Student: The target is a thioesterase domain-containing protein from Tsukamurella, possibly just one domain of it, and the binder is a 73-residue minibinder.

Target: MTFQELVDYNASLPFNRWAGIEVLSADREEVVLRLERRDDLCQNVGGLHAALIAGVLENACGYALAMHPGAGGLVTQMDTQFLRPAQGEAFLAVGRVIKPGSKQSFSEADFFVEVDGARGPRFATARALIVPS

Starting design: SSEAIEKLRRMLRQILKQAREDLSVRFLRYDIKKAAREVEESGDPEARRVYEEFERELRRLMREFEAAARAAQ

Predicted starting complex, target first:
Amino acid sequence: MTFQELVDYNASLPFNRWAGIEVLSADREEVVLRLERRDDLCQNVGGLHAALIAGVLENACGYALAMHPGAGGLVTQMDTQFLRPAQGEAFLAVGRVIKPGSKQSFSEADFFVEVDGARGPRFATARALIVPS
Amino acid sequence: SSEAIEKLRRMLRQILKQAREDLSVRFLRYDIKKAAREVEESGDPEARRVYEEFERELRRLMREFEAAARAAQ
Repeated sequence: MTFQELVDYNASLPFNRWAGIEVLSADREEVVLRLERRDDLCQNVGGLHAALIAGVLENACGYALAMHPGAGGLVTQMDTQFLRPAQGEAFLAVGRVIKPGSKQSFSEADFFVEVDGARGPRFATARALIVPS
Repeated sequence: SSEAIEKLRRMLRQILKQAREDLSVRFLRYDIKKAAREVEESGDPEARRVYEEFERELRRLMREFEAAARAAQ
């Protein structure tokens, strides 16, 4: 999958359009997603909702594998660590393939607060098992 | 403009700060490429000078990380 194909695929997803999940960069080494804060994306304490955090991390994991030729599949297992409140005006998620495989693949992703146009503190991380569909 | 240069300086300082915290630049590839692209697209000689100063600082940090890694082995 090319970068533009991933951008178009992501933009086709109703949840991703609603949330404003943006693909900034994608190649075989990593995928970078961006999300801007909105109040309706947050929990009562003003940080991003945990379900949204997990959803974006899952996208970053799956999208990372999709950049590999002939690769792709369904995330069948994901563990997520919520390290600190996701407070800020914008956020960057970075996904990578840990190990590609014909029967199962492993990806990881990290989620950061954006500070001055660059990644700042990491507030969540995930690791995903991806199986061909 | 002066405002654009100040924004660039803040971004580059954040990259250096994160590199120090990580003891690595491995995970900052996107951030560094983004800064380089913005400098190139600006065509501003001052932005280029600011970026070159950043590159020198980054190289100094990488040497420090390598030295620290050797000392820990």

How does the binder sit?

Tutor: All structures and binding effects here are predicted by computation, not measured. The binder's first two helices and the loop between them gather around the target's stretch from Val115 to Arg119. On helix 1, Arg10 forms a salt bridge with target Asp116, Met11 lies against Asp116 and Gly117, and Gln14 hydrogen-bonds to the Arg119 backbone. The binder's loop residues Phe27 and Leu28 also meet Arg119, as does Asp31 on helix 2.

Helix 2 reaches another patch too. Its Arg29 pairs with target Asp27, Glu29 and Glu30, while its Tyr30 rests on target Leu24, Ser25 and Val32.

Student: What does D31Y do in the first round?

Tutor: Predicted affinity decreases sharply. Binder Asp31 sits against target Ala118 and Arg119, bonding to the arginine's backbone and pairing with its charge. With tyrosine, the model finds no reliable placement for the binder. A bulky, neutral ring probably fits poorly here.

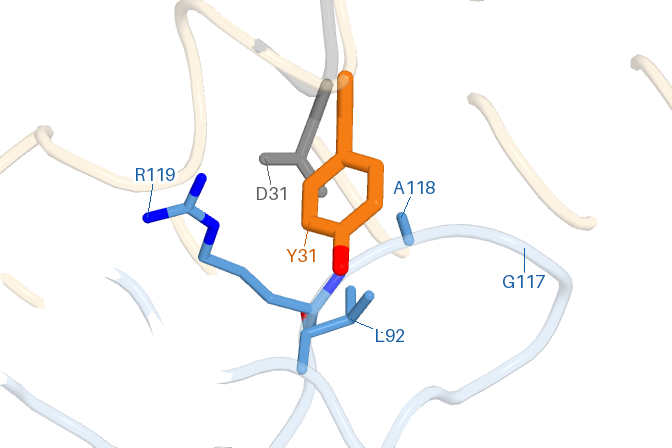
D31Y overlaid on the earlier pose near target Ala118 and Arg119, with the old side chain gray, the new one orange and target residues blue. Throughout, dashed lines are the polar contacts of just the one model drawn; the text follows the consensus of the predictions, so the two can differ.

Student: And I15Y, on helix 1?

Tutor: That is a large predicted loss. Binder Ile15 only grazes target Ala118, yet the tyrosine variant has no dependable pose. So faint a contact doesn't explain the result, though the ring may crowd its neighbours.

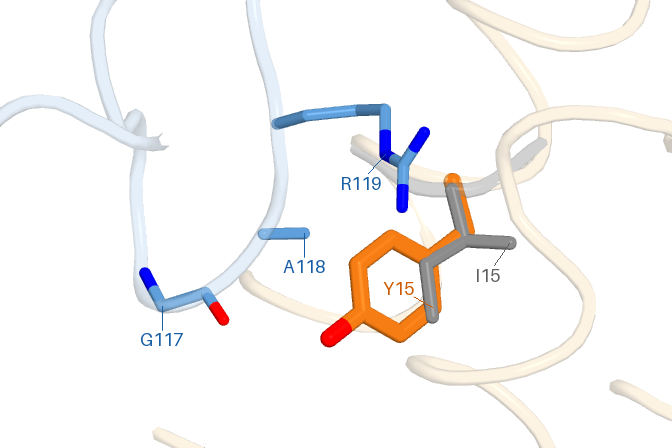
I15Y overlaid on the earlier pose, beside target Gly117, Ala118 and Arg119.

Student: What about M11S, one turn earlier?

Tutor: The design is much less likely to bind, by the model. Binder Met11 covers Asp116 and Gly117 in the target's loop, and with serine the docking becomes uncertain. Serine is presumably too short and polar to replace that cover.

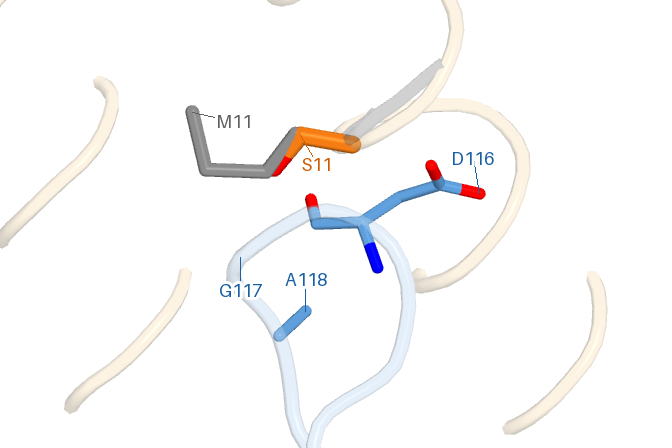
M11S placed on the earlier pose, with target Asp116, Gly117 and Ala118.

Student: How does K34A fare on helix 2?

Tutor: The predicted effect is negative. Binder Lys34 donates a hydrogen bond to the backbone of target Gly117. Alanine's side chain has neither the reach nor a donor, which may be why no trustworthy pose emerges.

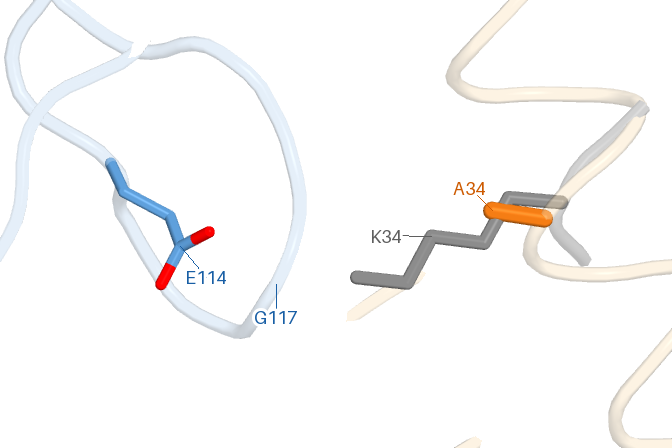
K34A with target Glu114 and Gly117.

Student: What happens with Q14W?

Tutor: Predicted affinity decreases greatly. Binder Gln14 nestles against target Val115 and Ala118 while bonding to the Arg119 backbone. The tryptophan variant cannot be placed with confidence, suggesting that a broad, rigid ring cannot copy the slim amide's fit.

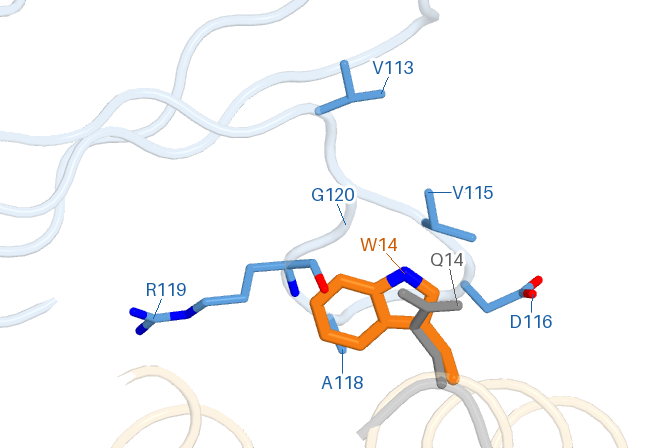
Q14W overlaid on the earlier pose, among target Val115, Ala118 and Arg119.

Student: And the pair F27M+Y30R?

Tutor: Together they bring a large predicted loss. Binder Phe27 leans on target Arg96 and bonds through its backbone to Arg119, while Tyr30 covers the mostly nonpolar patch at target Leu24, Ser25 and Val32. The variant has no convincing pose. A charged arginine may suit that patch badly, but this round cannot separate the mutations.

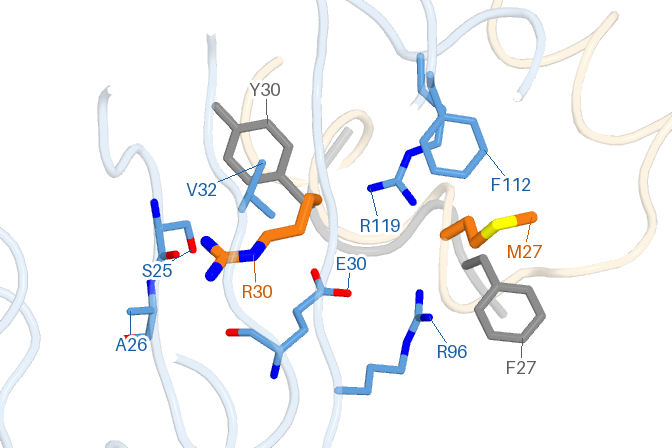
F27M+Y30R placed on the earlier pose, with target Ser25, Val32, Arg96 and Arg119.

Student: What comes of Q14S+L28F?

Tutor: The predicted effect is strongly negative, so the starting sequence remains the best design so far. Binder Gln14 and Leu28 both engage target Arg119, and their replacement leaves the complex unresolved. Serine may fall short of the backbone, or phenylalanine may crowd the arginine, or both.

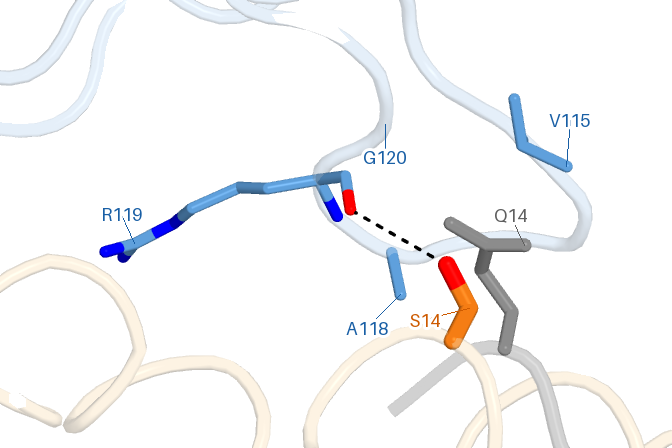
Q14S with target Val115, Ala118, Arg119 and Gly120.

Student: What about F27Q+L28G, in the binder's loop?

Tutor: Predicted affinity increases, and this becomes the best design so far. Gln27 keeps the backbone hydrogen bond to target Arg119, and trades phenylalanine's contact with Arg96 for a hydrogen bond to target Asp110 and contact with Phe112. Gly28 merely brushes Arg119, where leucine lay against it. The new polar bond may help, as may glycine's backbone freedom, but neither mutation can take the credit alone.

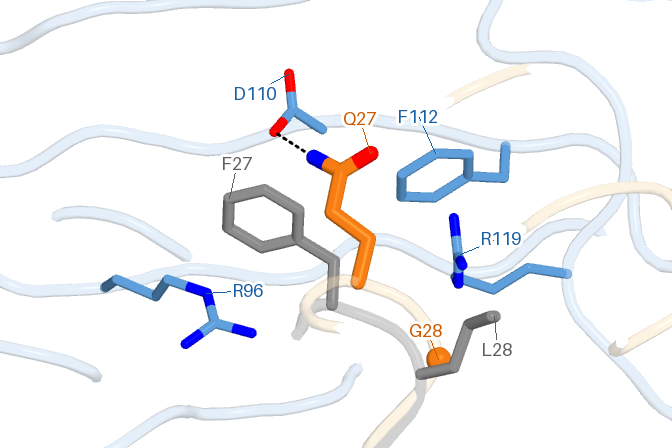
F27Q+L28G with target Arg96, Asp110, Phe112 and Arg119.

Student: Carrying that pair forward, what does Q18M do on helix 1?

Tutor: It gives a predicted loss. Binder Met18 touches target Gly120 just as glutamine does, but binder Gln27 loses its hydrogen bond to target Asp110. The cost may therefore arise away from the mutation itself.

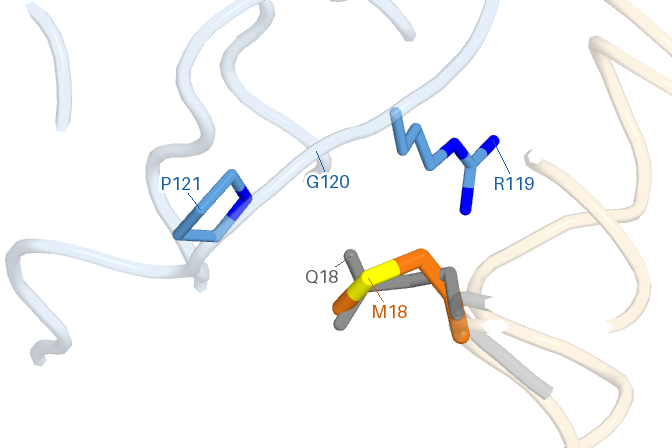
Q18M with target Arg119, Gly120 and Pro121.

Student: And Q27G?

Tutor: By the model, binding is far less likely. Glycine removes the binder side chain that meets target Asp110 and Phe112, and no reliable pose remains. Next to Gly28, another glycine could also leave the loop too floppy.

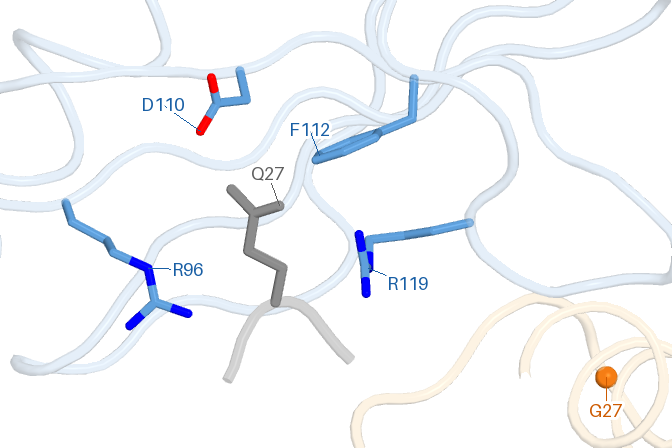
Q27G overlaid on the earlier pose, near target Asp110, Phe112 and Arg119.

Student: How about L23G, in the same loop?

Tutor: The predicted effect is positive, so L23G joins the best design so far. Neither leucine nor glycine keeps a consistent contact with the target, so contacts at this position don't explain it. Glycine might let the loop settle differently.

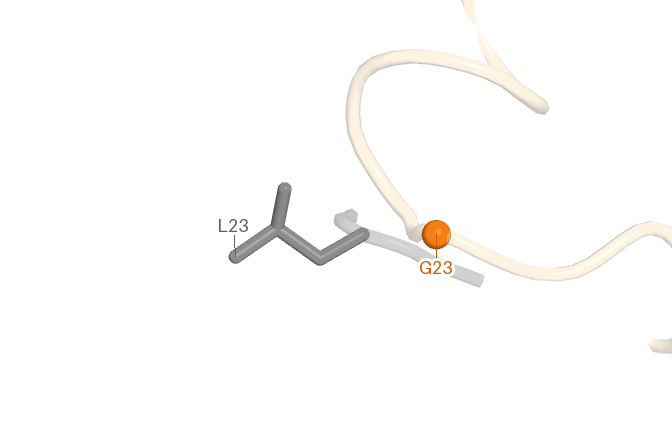
L23G, with no target residue near enough to be drawn.

Student: What does D31E do on that background?

Tutor: Predicted affinity decreases. Binder Glu31 keeps aspartate's contacts with target Ala118 and Arg119, including the backbone bond, and adds a salt bridge to Arg119 that Asp31 lacks in this background. However, binder Gln18 comes away from target Gly120. The longer side chain may shift the surrounding fit.

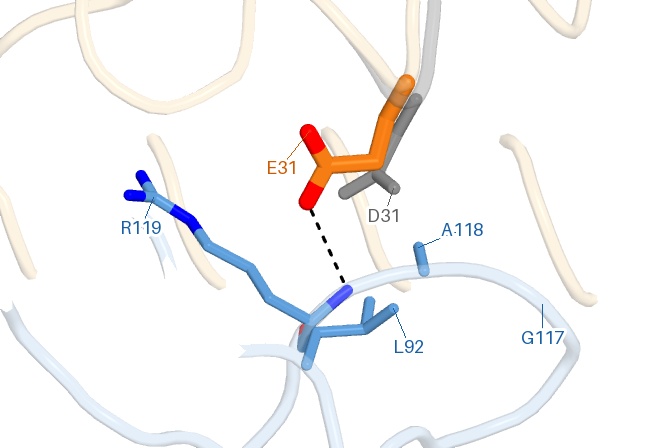
D31E with target Leu92, Gly117, Ala118 and Arg119.

Student: And Q18M, now with Gly23 present?

Tutor: This time it is a predicted gain, and it enters the best design so far. Binder Gln18 now lies against both target Arg119 and Gly120, and Met18 does the same. Its flexible, nonpolar chain may fit better along the arginine's hydrocarbon stem. Only L23G distinguishes this from the earlier Q18M round, so a residue outside the interface can reverse another mutation's predicted effect.

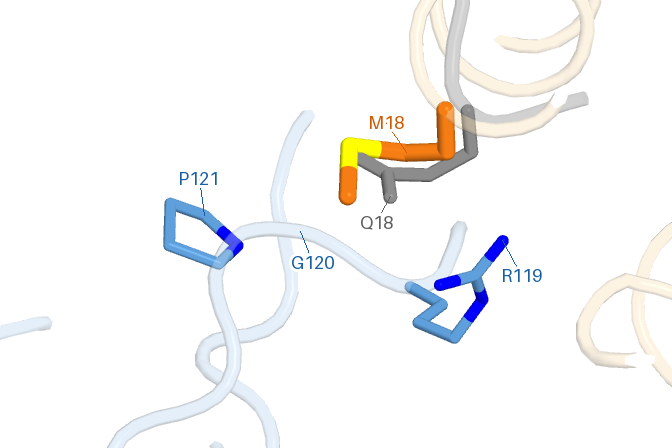
Q18M beside target Arg119, Gly120 and Pro121.

Student: With Met18 in place, how does D31E fare?

Tutor: The predicted effect is again negative. Binder Glu31 keeps the local contacts and gains the salt bridge to target Arg119, but binder Asp22 loses its own bridge to that arginine, and Met18 and Gln27 stop resting against it. Glutamate seems to compete with them for a shared partner.

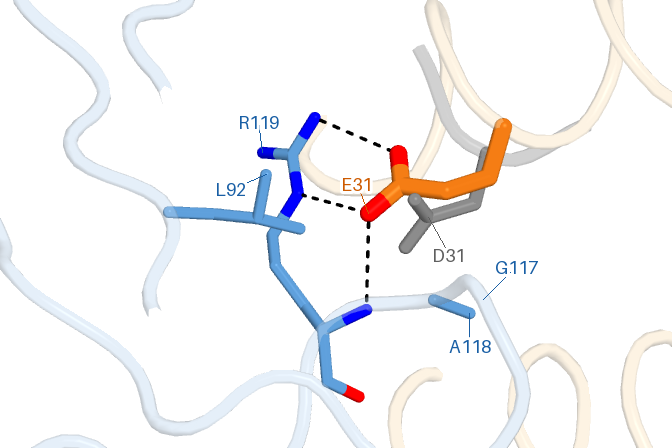
D31E beside target Gly117, Ala118 and Arg119.

Student: What about Q27G in this version?

Tutor: The predicted loss is large once more. Binder Gln27 here lies against target Arg119 and bonds to it through the backbone, whereas Gly27 only skims target Glu30, Val94 and Arg119. Binder Arg26 picks up contact with target Arg96 and a backbone bond to Arg119, and binder Tyr30 gains a backbone bond to target Glu30. That suggests a rearranged loop whose new contacts do not compensate.

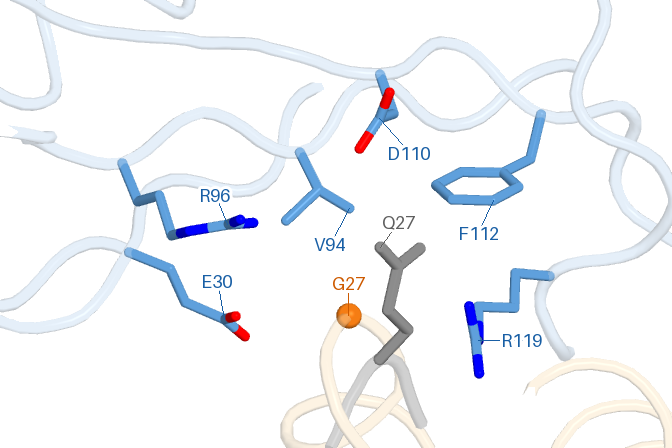
Q27G with target Glu30, Val94, Arg96 and Arg119.

Student: And D31G?

Tutor: The design is less likely to bind, by the model. Binder Gly31 has none of aspartate's hold on target Ala118 and Arg119. Binder Arg29 gains packing against target Glu30, apparently too little to replace it.

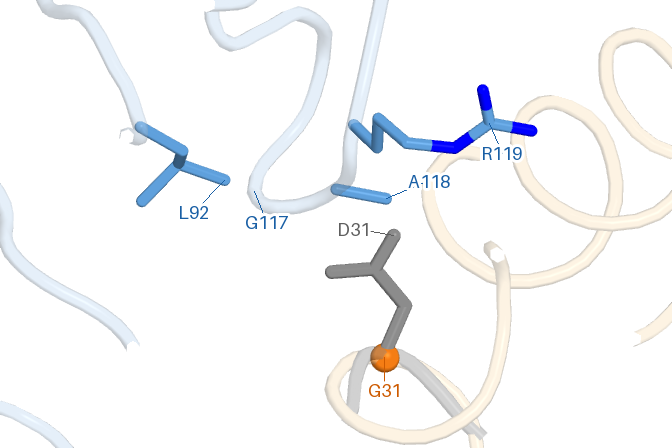
D31G with target Leu92, Ala118 and Arg119.

Student: What follows from I15L+D31L?

Tutor: Predicted affinity decreases steeply, and the binder's placement becomes uncertain. Leucine's side chain cannot make Asp31's hydrogen bond to the target's Arg119 backbone, which is a plausible cause. Binder Ile15 hardly meets target Ala118, but its replacement could contribute too.

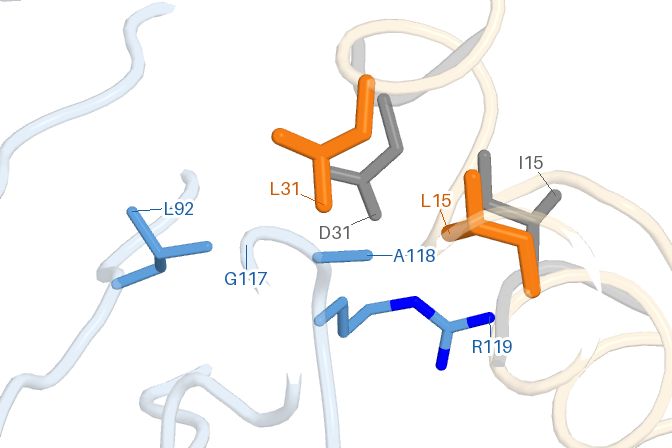
I15L+D31L overlaid on the earlier pose, near target Gly117, Ala118 and Arg119.

Student: And D31E+R59E?

Tutor: The pair gives a predicted loss. Binder Glu31 retains aspartate's contacts with target Ala118 and Arg119, this time without a salt bridge. Position 59, on the binder's helix 3, has no lasting target contact as arginine or glutamate. The contacts offer no clear explanation, though the result agrees with D31E alone.

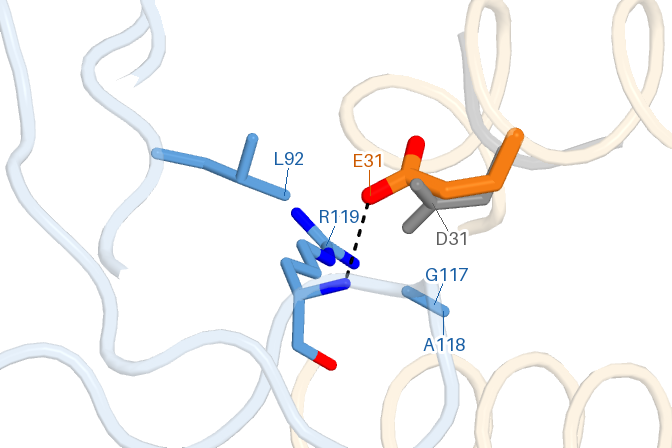
D31E near target Leu92, Ala118 and Arg119.

Student: Where does that leave the design?

Tutor: The overall best carries Q18M+L23G+F27Q+L28G. It has a confidently modelled interface and a large predicted gain over the start.

Final design: SSEAIEKLRRMLRQILKMAREDGSVRQGRYDIKKAAREVEESGDPEARRVYEEFERELRRLMREFEAAARAAQ

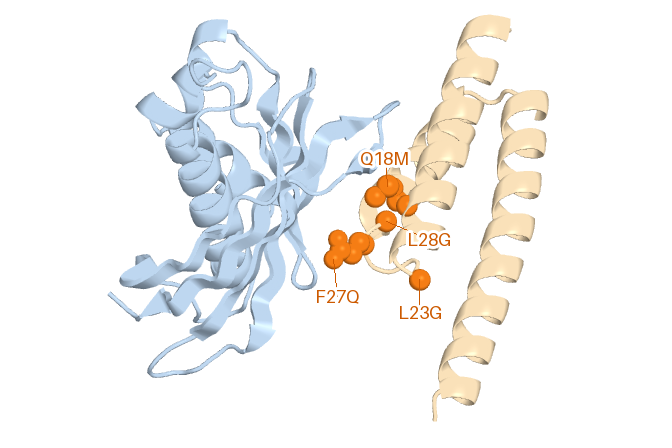
The whole final complex, with the target pale blue, the binder pale orange and the side chains that differ from the start as orange spheres.

Student: What does this target want from a binder?

Tutor: The predictions favor a close fit around target Val115 to Gly120, centred on Arg119. Polar binder side chains bond to that stretch's backbone: glutamine at 14, aspartate at 31 and lysine at 34. Flexible methionines at 11 and 18 supply packing, though Met18 helps only once Gly23 is present. Binder Asp22 pairs with Arg119, and the favored loop has Gln27 against that arginine, with glycines at 23 and 28.

Around this centre, binder Arg10 pairs with target Asp116, binder Arg29 and Lys33 meet the acidic patch around target Asp27, and binder Tyr30 covers target Leu24 and Val32. Positive charges and an aromatic ring look suitable there, although no round tests them singly.

The predictions argue against bulky rings at binder positions 14, 15 and 31, and against cutting back the side chains at 11, 27, 31 and 34. At 31, aspartate beats every replacement tried, even a glutamate that adds a salt bridge, so a new contact is best judged alongside what it displaces.